Side-chain swaps in a minibinder against a DUF4145 domain-containing protein

The target, a DUF4145 domain-containing protein from Pseudomonadota, had this sequence: MSESGGDNSQPDLLSGISDIDAVSHLLADLHNDLPGKVTRLRYLADIGEALGTEGTMLFGGIATFNAWAEARSSFAYGNFAATTLLCQSLVENLLAAFLHAGLMDNLPSRIVFRDTLKRCRERDLISSQDTHDLERLMSLRNPLSHFRTVYDDQNIDHRAIQTSVRSSDLIEQDAWFAIGLAVRILAKPQFGSDEATGYKSNSR

The starting minibinder, 71 residues long, was: GIDVNIITNGNLPPEVYARFGRDLLAEELGISVDDVTVHVHVEPSDLTDAEARALVTSMVKDMARRIKALR

Predicted structure:
Amino acid sequence: MSESGGDNSQPDLLSGISDIDAVSHLLADLHNDLPGKVTRLRYLADIGEALGTEGTMLFGGIATFNAWAEARSSFAYGNFAATTLLCQSLVENLLAAFLHAGLMDNLPSRIVFRDTLKRCRERDLISSQDTHDLERLMSLRNPLSHFRTVYDDQNIDHRAIQTSVRSSDLIEQDAWFAIGLAVRILAKPQFGSDEATGYKSNSR
Amino acid sequence: GIDVNIITNGNLPPEVYARFGRDLLAEELGISVDDVTVHVHVEPSDLTDAEARALVTSMVKDMARRIKALR
Repeated sequence: MSESGGDNSQPDLLSGISDIDAVSHLLADLHNDLPGKVTRLRYLADIGEALGTEGTMLFGGIATFNAWAEARSSFAYGNFAATTLLCQSLVENLLAAFLHAGLMDNLPSRIVFRDTLKRCRERDLISSQDTHDLERLMSLRNPLSHFRTVYDDQNIDHRAIQTSVRSSDLIEQDAWFAIGLAVRILAKPQFGSDEATGYKSNSR
Repeated sequence: GIDVNIITNGNLPPEVYARFGRDLLAEELGISVDDVTVHVHVEPSDLTDAEARALVTSMVKDMARRIKALR
């Protein structure tokens, strides 16, 4: 005869997880690939200095702020798929928010990313190379949020076969591209401090 | 409306800087404060209140200039 020692309201199967066990798991996660995490953190610190160390502007709402904050933390920690997703969200929201701030009612309340890129390009807010790279970022993000068969050129396993690079290495490479592109966009004069009056006046 | 983030140094609550930045941005753009939202994220620093407000003022004026150039 089996016996049940719990009450009827809920099972107690998870009640044995201690704070010490949870902390041990988090420390093991941190320790995993710690040299890589440190390398990426140093890179982020260097680009943070390039973007400005006193006062930073970011067009868009709190979602844009969180996308950039979480893109950086995901990158540092080695969550590379999340990095690419968040970088796409950041640049899409940033560019659309900037257009909307200037054009207001002359712009649809929702615009798709390709239309945002077209409008930015027409106004010389981004270069032809920027447009190309931003379209590539979207193609790298698409299979992370939408299913693609292995026959689709965007499918990550398809790319791994075609390039003879492991899928995990491709996902990391995509994240390095994504974070670098996000920084290049954020560093543009229209999205940041005026370089003539910016942080450089403090260097000695 | 207009929705922006400012990351700044200071020791006052973020809402104090946000209200200040919102009112200034609306004035610079000639629009209602109801059409502007400013989110402020504060890193503690040795800046005085006057210095921190000057920093926010500088950023808001840059922001307004960039927005006006798009019009």

The site centered on the target's Thr56–Phe59 strand and the loop after it. The binder's first strand paired with this stretch through backbone hydrogen bonds, while its second strand lay against target Gly61 and Phe65. Its second helix covered target Met57 and Phe59 and reached the Phe98–Leu103 helix and the Pro189–Asp194 loop. All structures and outcomes here were computed, and none was measured. Each variant was compared with the reference, the best design up to that point.

The first swap, Arg66→Lys, replaced a second-helix residue that touched target Phe98, Pro189 and Gln190 and hydrogen-bonded to the Pro189 backbone. The calculation had no clear preference, so the reference stood. Lysine lost Phe98 but kept the hydrogen bond, added one to the target's Gly192 backbone and formed a salt bridge with Asp194, perhaps an even trade.

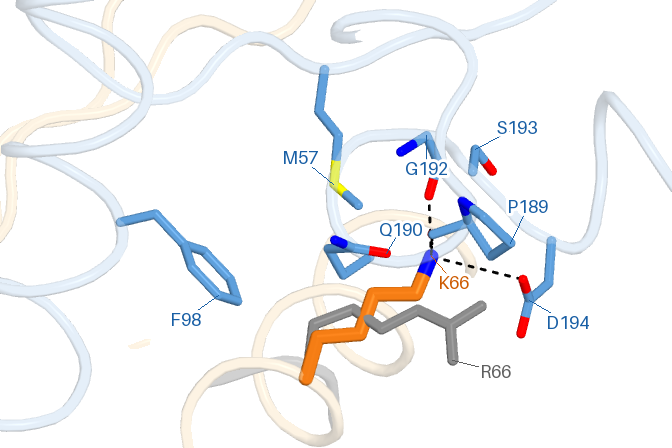
Binder Arg66→Lys, with the old side chain gray, the new one orange and target residues including Phe98, Pro189 and Asp194 blue. Each close-up shows one of several predicted models, with close polar atoms joined by dashes; the text follows the consensus of the predictions, so the two can differ.

Asp62→Gly removed a second-helix side chain that rested on target Met57. The variant came out about level, and aspartate stayed. Glycine only grazed target Asp194, suggesting that the Met57 contact had contributed little.

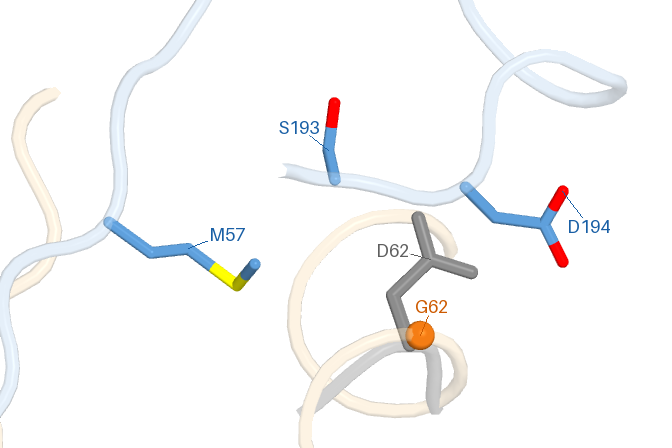
Binder Asp62→Gly with target Met57, Ser193 and Asp194.

Phe20→Leu altered a first-helix residue with no lasting target contact. The calculation was indifferent, and the swap was set aside. Leucine did not engage the target either.

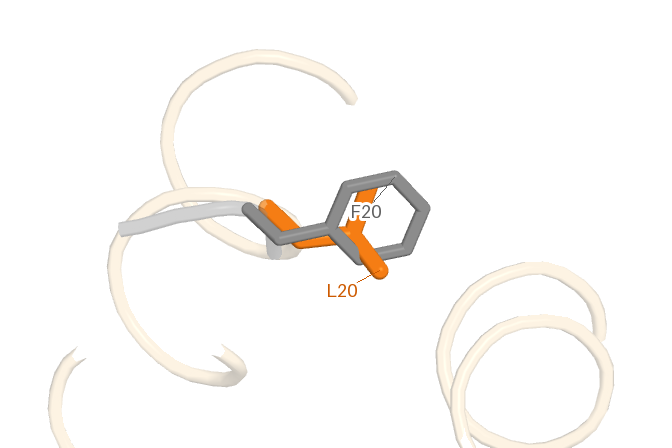
Binder Phe20→Leu, with no target residue near enough to draw.

Met59→Ile changed a second-helix residue lying against target Gly55, Thr56 and Met57. The calculation favored it, and it became the reference. Isoleucine kept those partners, while binder Asp62 gained hydrogen bonds to target Ser193 and the Asp194 backbone. A stiffer, branched side chain may have filled the same space with less freedom to lose.

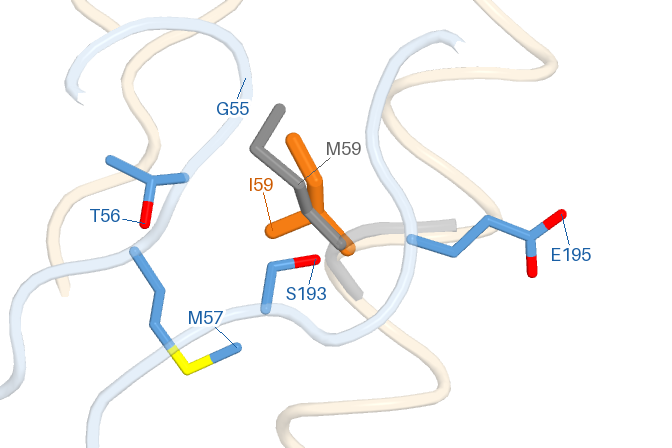
Binder Met59→Ile with target Gly55, Thr56 and Met57.

Asn5→Phe replaced a first-strand residue that paired with target Leu58 and used its side chain to hydrogen-bond to the backbone of Leu58, Gly60 and Gly61. This variant was strongly disfavored. The ring met target Gly61, Ile62 and Phe65 and the pairing with Leu58 survived, but the side-chain bonds vanished, as did the bond from binder Val4 to target Gly60. Nonpolar contact apparently could not replace an amide matched to exposed backbone.

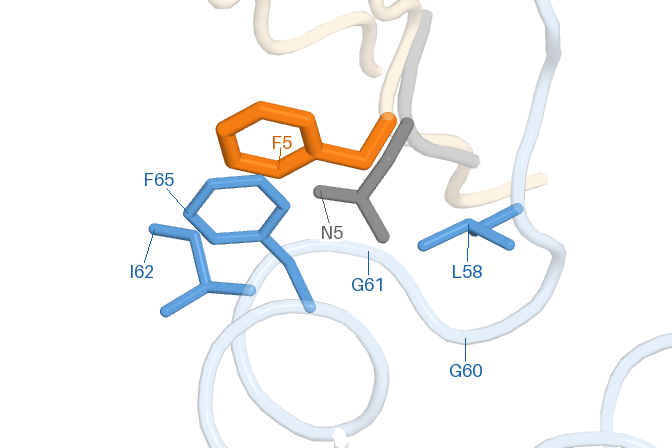
Binder Asn5→Phe with target Leu58, Gly60, Gly61, Ile62 and Phe65.

Val4→Tyr enlarged the neighboring residue, which touched target Phe59 and shared a backbone hydrogen bond with Gly60. The calculation disfavored it by a wide margin. Tyrosine retained both interactions, so the contacts did not explain the result, though the ring may have been too bulky.

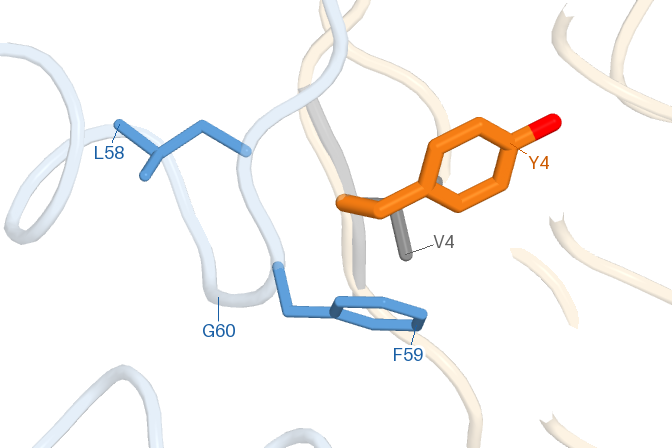
Binder Val4→Tyr with target Leu58, Phe59 and Gly60.

Leu55→Thr shortened a second-helix residue that leaned on target Gly55. The outcome was essentially unchanged, and leucine was retained. Threonine made no persistent contact, implying that this one was dispensable.

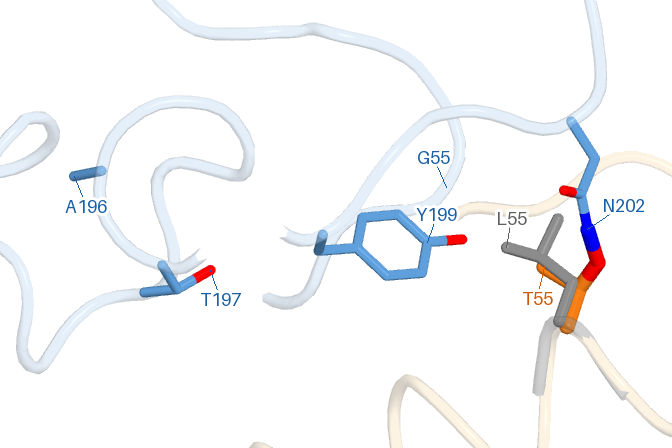
Binder Leu55→Thr with target Gly55, Ala196, Thr197 and Tyr199.

Thr8→Ser trimmed a first-strand residue that only brushed target Gly55. It was neither favored nor disfavored, and the reference held. Serine made the same faint contact, so the missing methyl group probably mattered little.

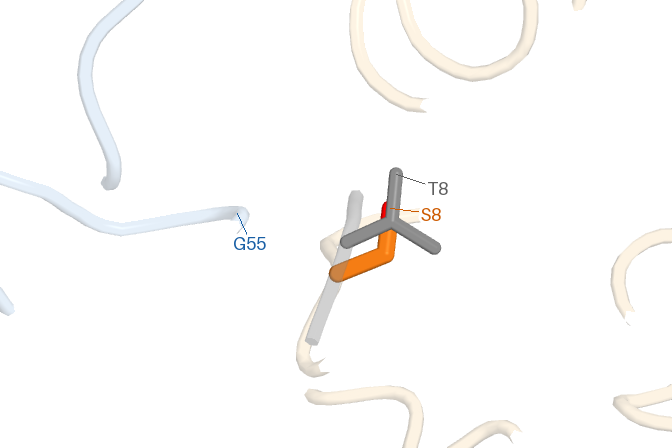
Binder Thr8→Ser with target Gly55.

Met63→Gly removed a second-helix side chain that sat on target Met57 and Phe59. The variant was favored and became the reference, carrying Ile59 with it. Glycine scarcely reached either residue, but binder Val4 now met target Met57, and binder His39 met target Ile62. Binder Asp62 lost its recent hydrogen bonds, and binder Leu55 left target Gly55. Although glycine usually destabilizes a helix, removing bulk here may have let the binder's strands settle closer to the target.

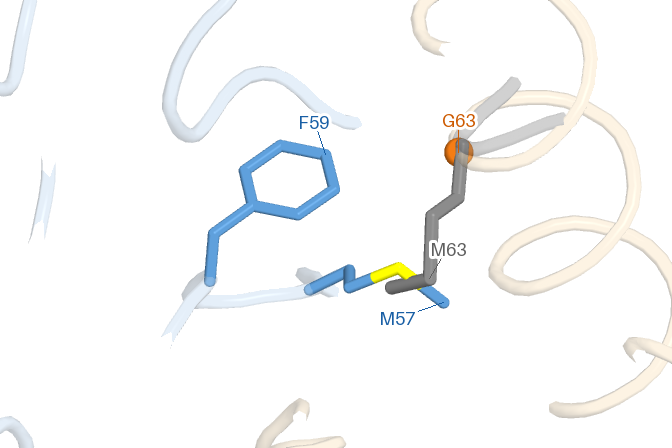
Binder Met63→Gly with target Met57 and Phe59.

Glu27→Arg reversed a first-helix charge that had no regular partner on the target. The calculation rated the two alike, and glutamate stayed. Arginine found no partner either, which likely explained the tie.

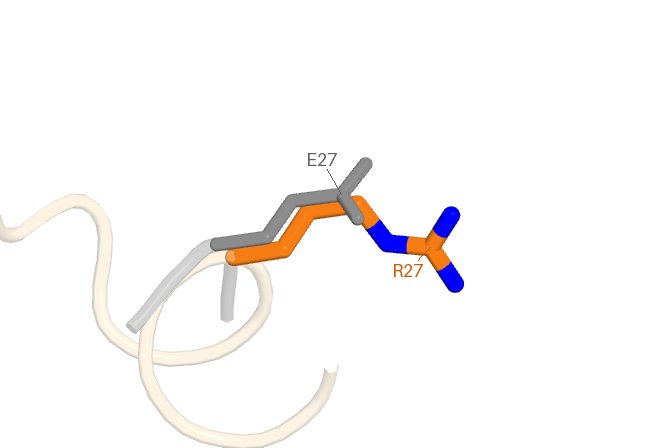
Binder Glu27→Arg, with no target residue close enough to show.

Ile67→Tyr changed a second-helix residue nestled against target Phe59 and Ala101. It was heavily disfavored. Tyrosine kept both and hydrogen-bonded to the Ala101 backbone, but binder Ile2, Val4 and Leu70 lost their respective contacts with target Ala101, Gly60 and Leu99. The larger ring probably wedged the surrounding surfaces apart.

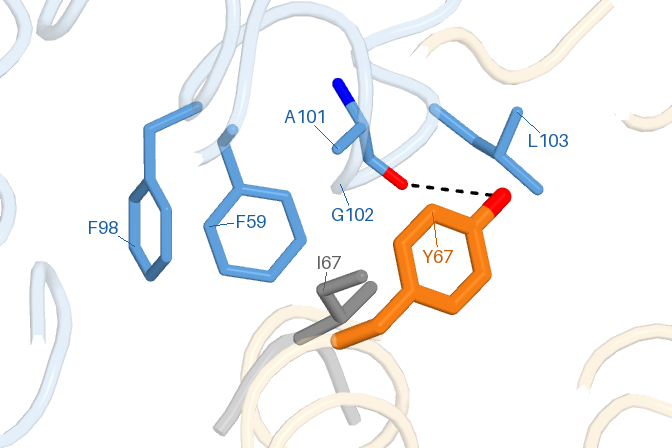
Binder Ile67→Tyr with target Phe59, Phe98 and Ala101.

Ile7→Leu reshaped a first-strand residue that paired with target Thr56 and touched both it and Phe65. The result was about even, leaving the reference in place. Leucine preserved these interactions and seemed an equivalent fit. New contacts from binder Gly1 to target His100 and binder Leu25 to target Met57 brought no evident benefit.

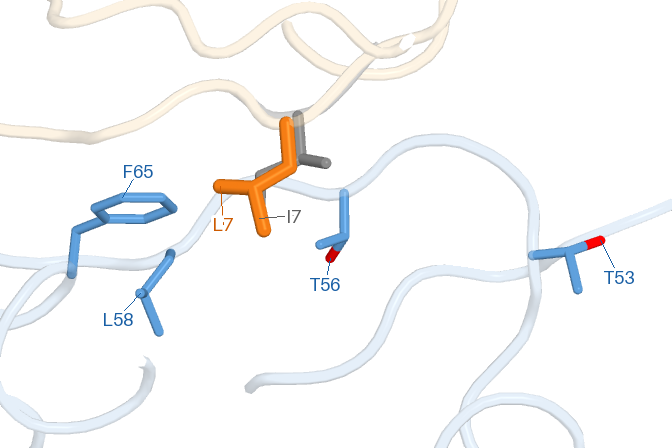
Binder Ile7→Leu with target Thr56, Leu58 and Phe65.

His41→Thr replaced a second-strand ring lying against target Phe65. The calculation disfavored the change. Threonine still reached Phe65, but contacts along the binder's first strand shifted. Asp3 and Asn5 gained some, while hydrogen bonds from Val4 to target Gly60 and from the Asn5 side chain to target Leu58 disappeared. Histidine may have helped keep that strand seated.

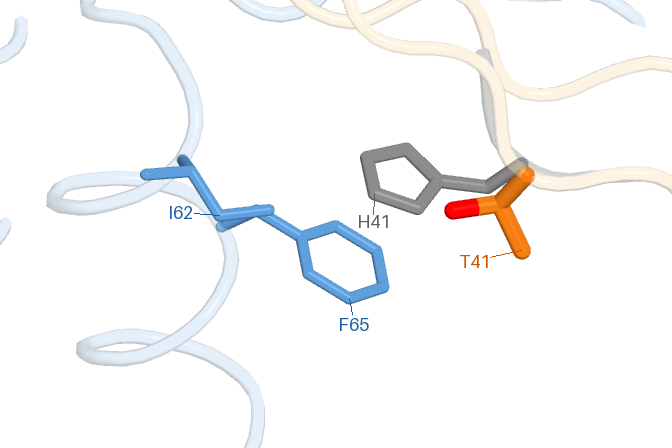
Binder His41→Thr with target Ile62 and Phe65.

Leu25→Gln put a polar group at a first-helix position that lightly touched target Met57. This swap was disfavored. Glutamine touched Met57 just as lightly, so the contacts offered no explanation, but the binder's own hydrophobic packing may have suffered.

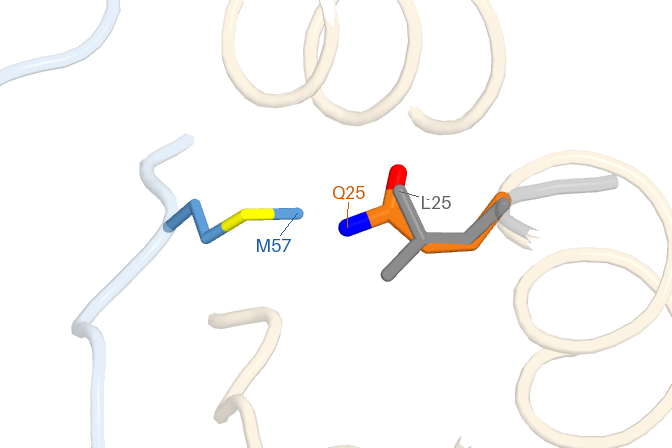
Binder Leu25→Gln with target Met57.

Arg66→Leu revisited the arginine, which in this reference touched target Gln190 and hydrogen-bonded to the Pro189 backbone. The calculation found little to choose between them, and arginine remained. Leucine gave up the bond and lay against target Phe98 and Gln190, so nonpolar contact may have compensated.

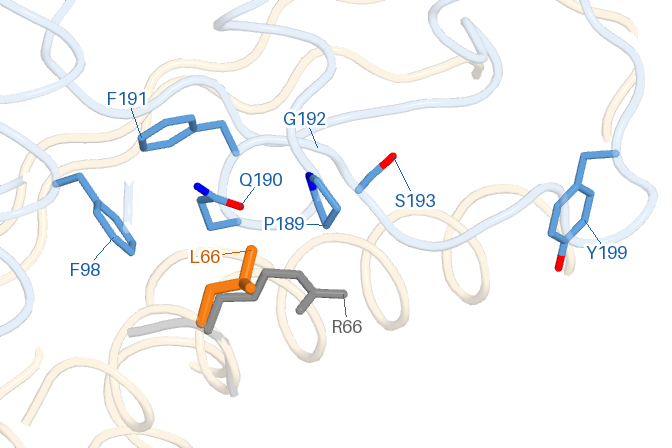
Binder Arg66→Leu with target Phe98, Pro189 and Gln190.

Asn9→Lys lengthened a first-strand residue that just skimmed target Glu54. The calculation favored it, and Lys9 joined Ile59 and Gly63 in the reference. Lysine hydrogen-bonded to the target's Thr53 backbone, and binder Leu25 settled against target Met57. Longer reach probably helped, as might a positive charge near Glu54, although no salt bridge appeared.

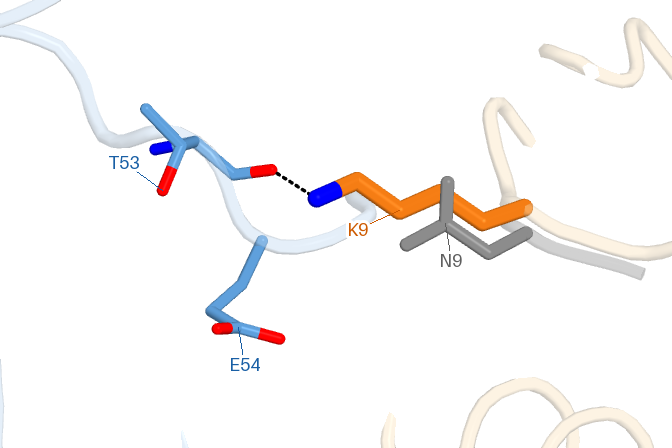
Binder Asn9→Lys with target Thr53 and Glu54.

Asn5→Trp replaced the first-strand amide bonded to the backbone of target Leu58, Gly60 and Gly61. The variant was disfavored. Tryptophan kept the strand pairing and a bond to Gly61 and touched target Ile62 and Phe65, but lost the side-chain bonds to Leu58 and Gly60. That loss apparently outweighed a new salt bridge from binder Lys9 to target Glu54 and a hydrogen bond from binder Ser58 to target Ala196.

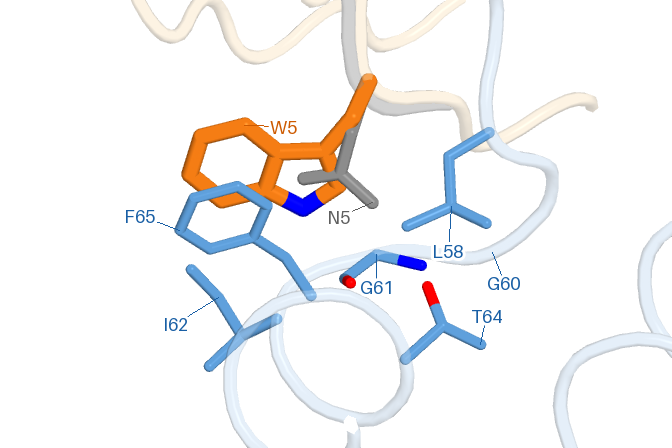
Binder Asn5→Trp with target Leu58, Gly60, Gly61, Ile62 and Phe65.

Val40→Ala shrank a second-strand residue that had no stable contact with the target. The effect was neutral, and valine was kept. Alanine likewise stayed out of the interface.

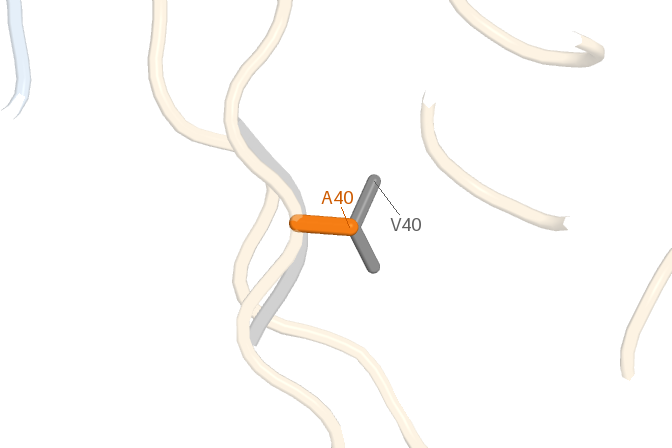
Binder Val40→Ala, with no target residue within drawing range.

The best design combined Asn9→Lys + Met59→Ile + Met63→Gly. The calculation strongly favored it over the start and predicted its interface with confidence. Its sequence was: GIDVNIITKGNLPPEVYARFGRDLLAEELGISVDDVTVHVHVEPSDLTDAEARALVTSIVKDGARRIKALR

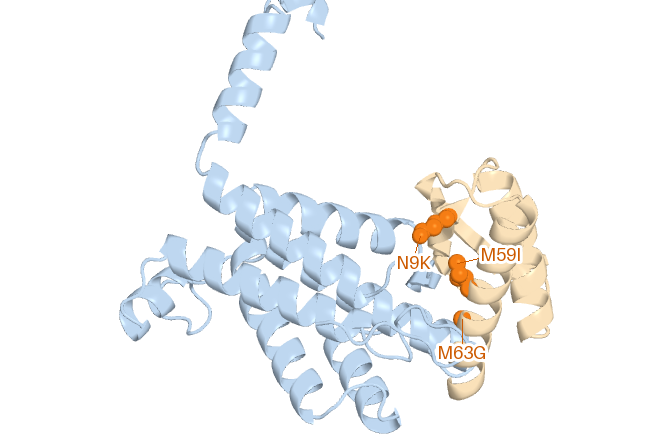
The whole final complex, with the target pale blue, the binder pale orange and the side chains that differ from the start as orange spheres.

Overall, the predictions favored a binder whose first strand paired with the target from Thr56 to Gly60. That strand did best with a compact Val4 against target Phe59, an Asn5 amide bonded to the target backbone, isoleucine or leucine at position 7, and a Lys9 long enough to reach target Thr53. Binder His41 was preferred to threonine beside target Phe65, and nonpolar Leu25 to glutamine near target Met57. On the second helix, the preferred pattern was branched Ile59, tiny Gly63 and moderately sized Ile67. Binder Leu70 covered the target's Phe98–Leu103 helix but was never varied, and position 66 accepted arginine, lysine or leucine.

The swaps tried at binder positions 8, 20, 27, 40, 55 and 62 made little difference. The predictions argued most strongly against large aromatic side chains at binder positions 4, 5 and 67, even when those rings made new contacts of their own.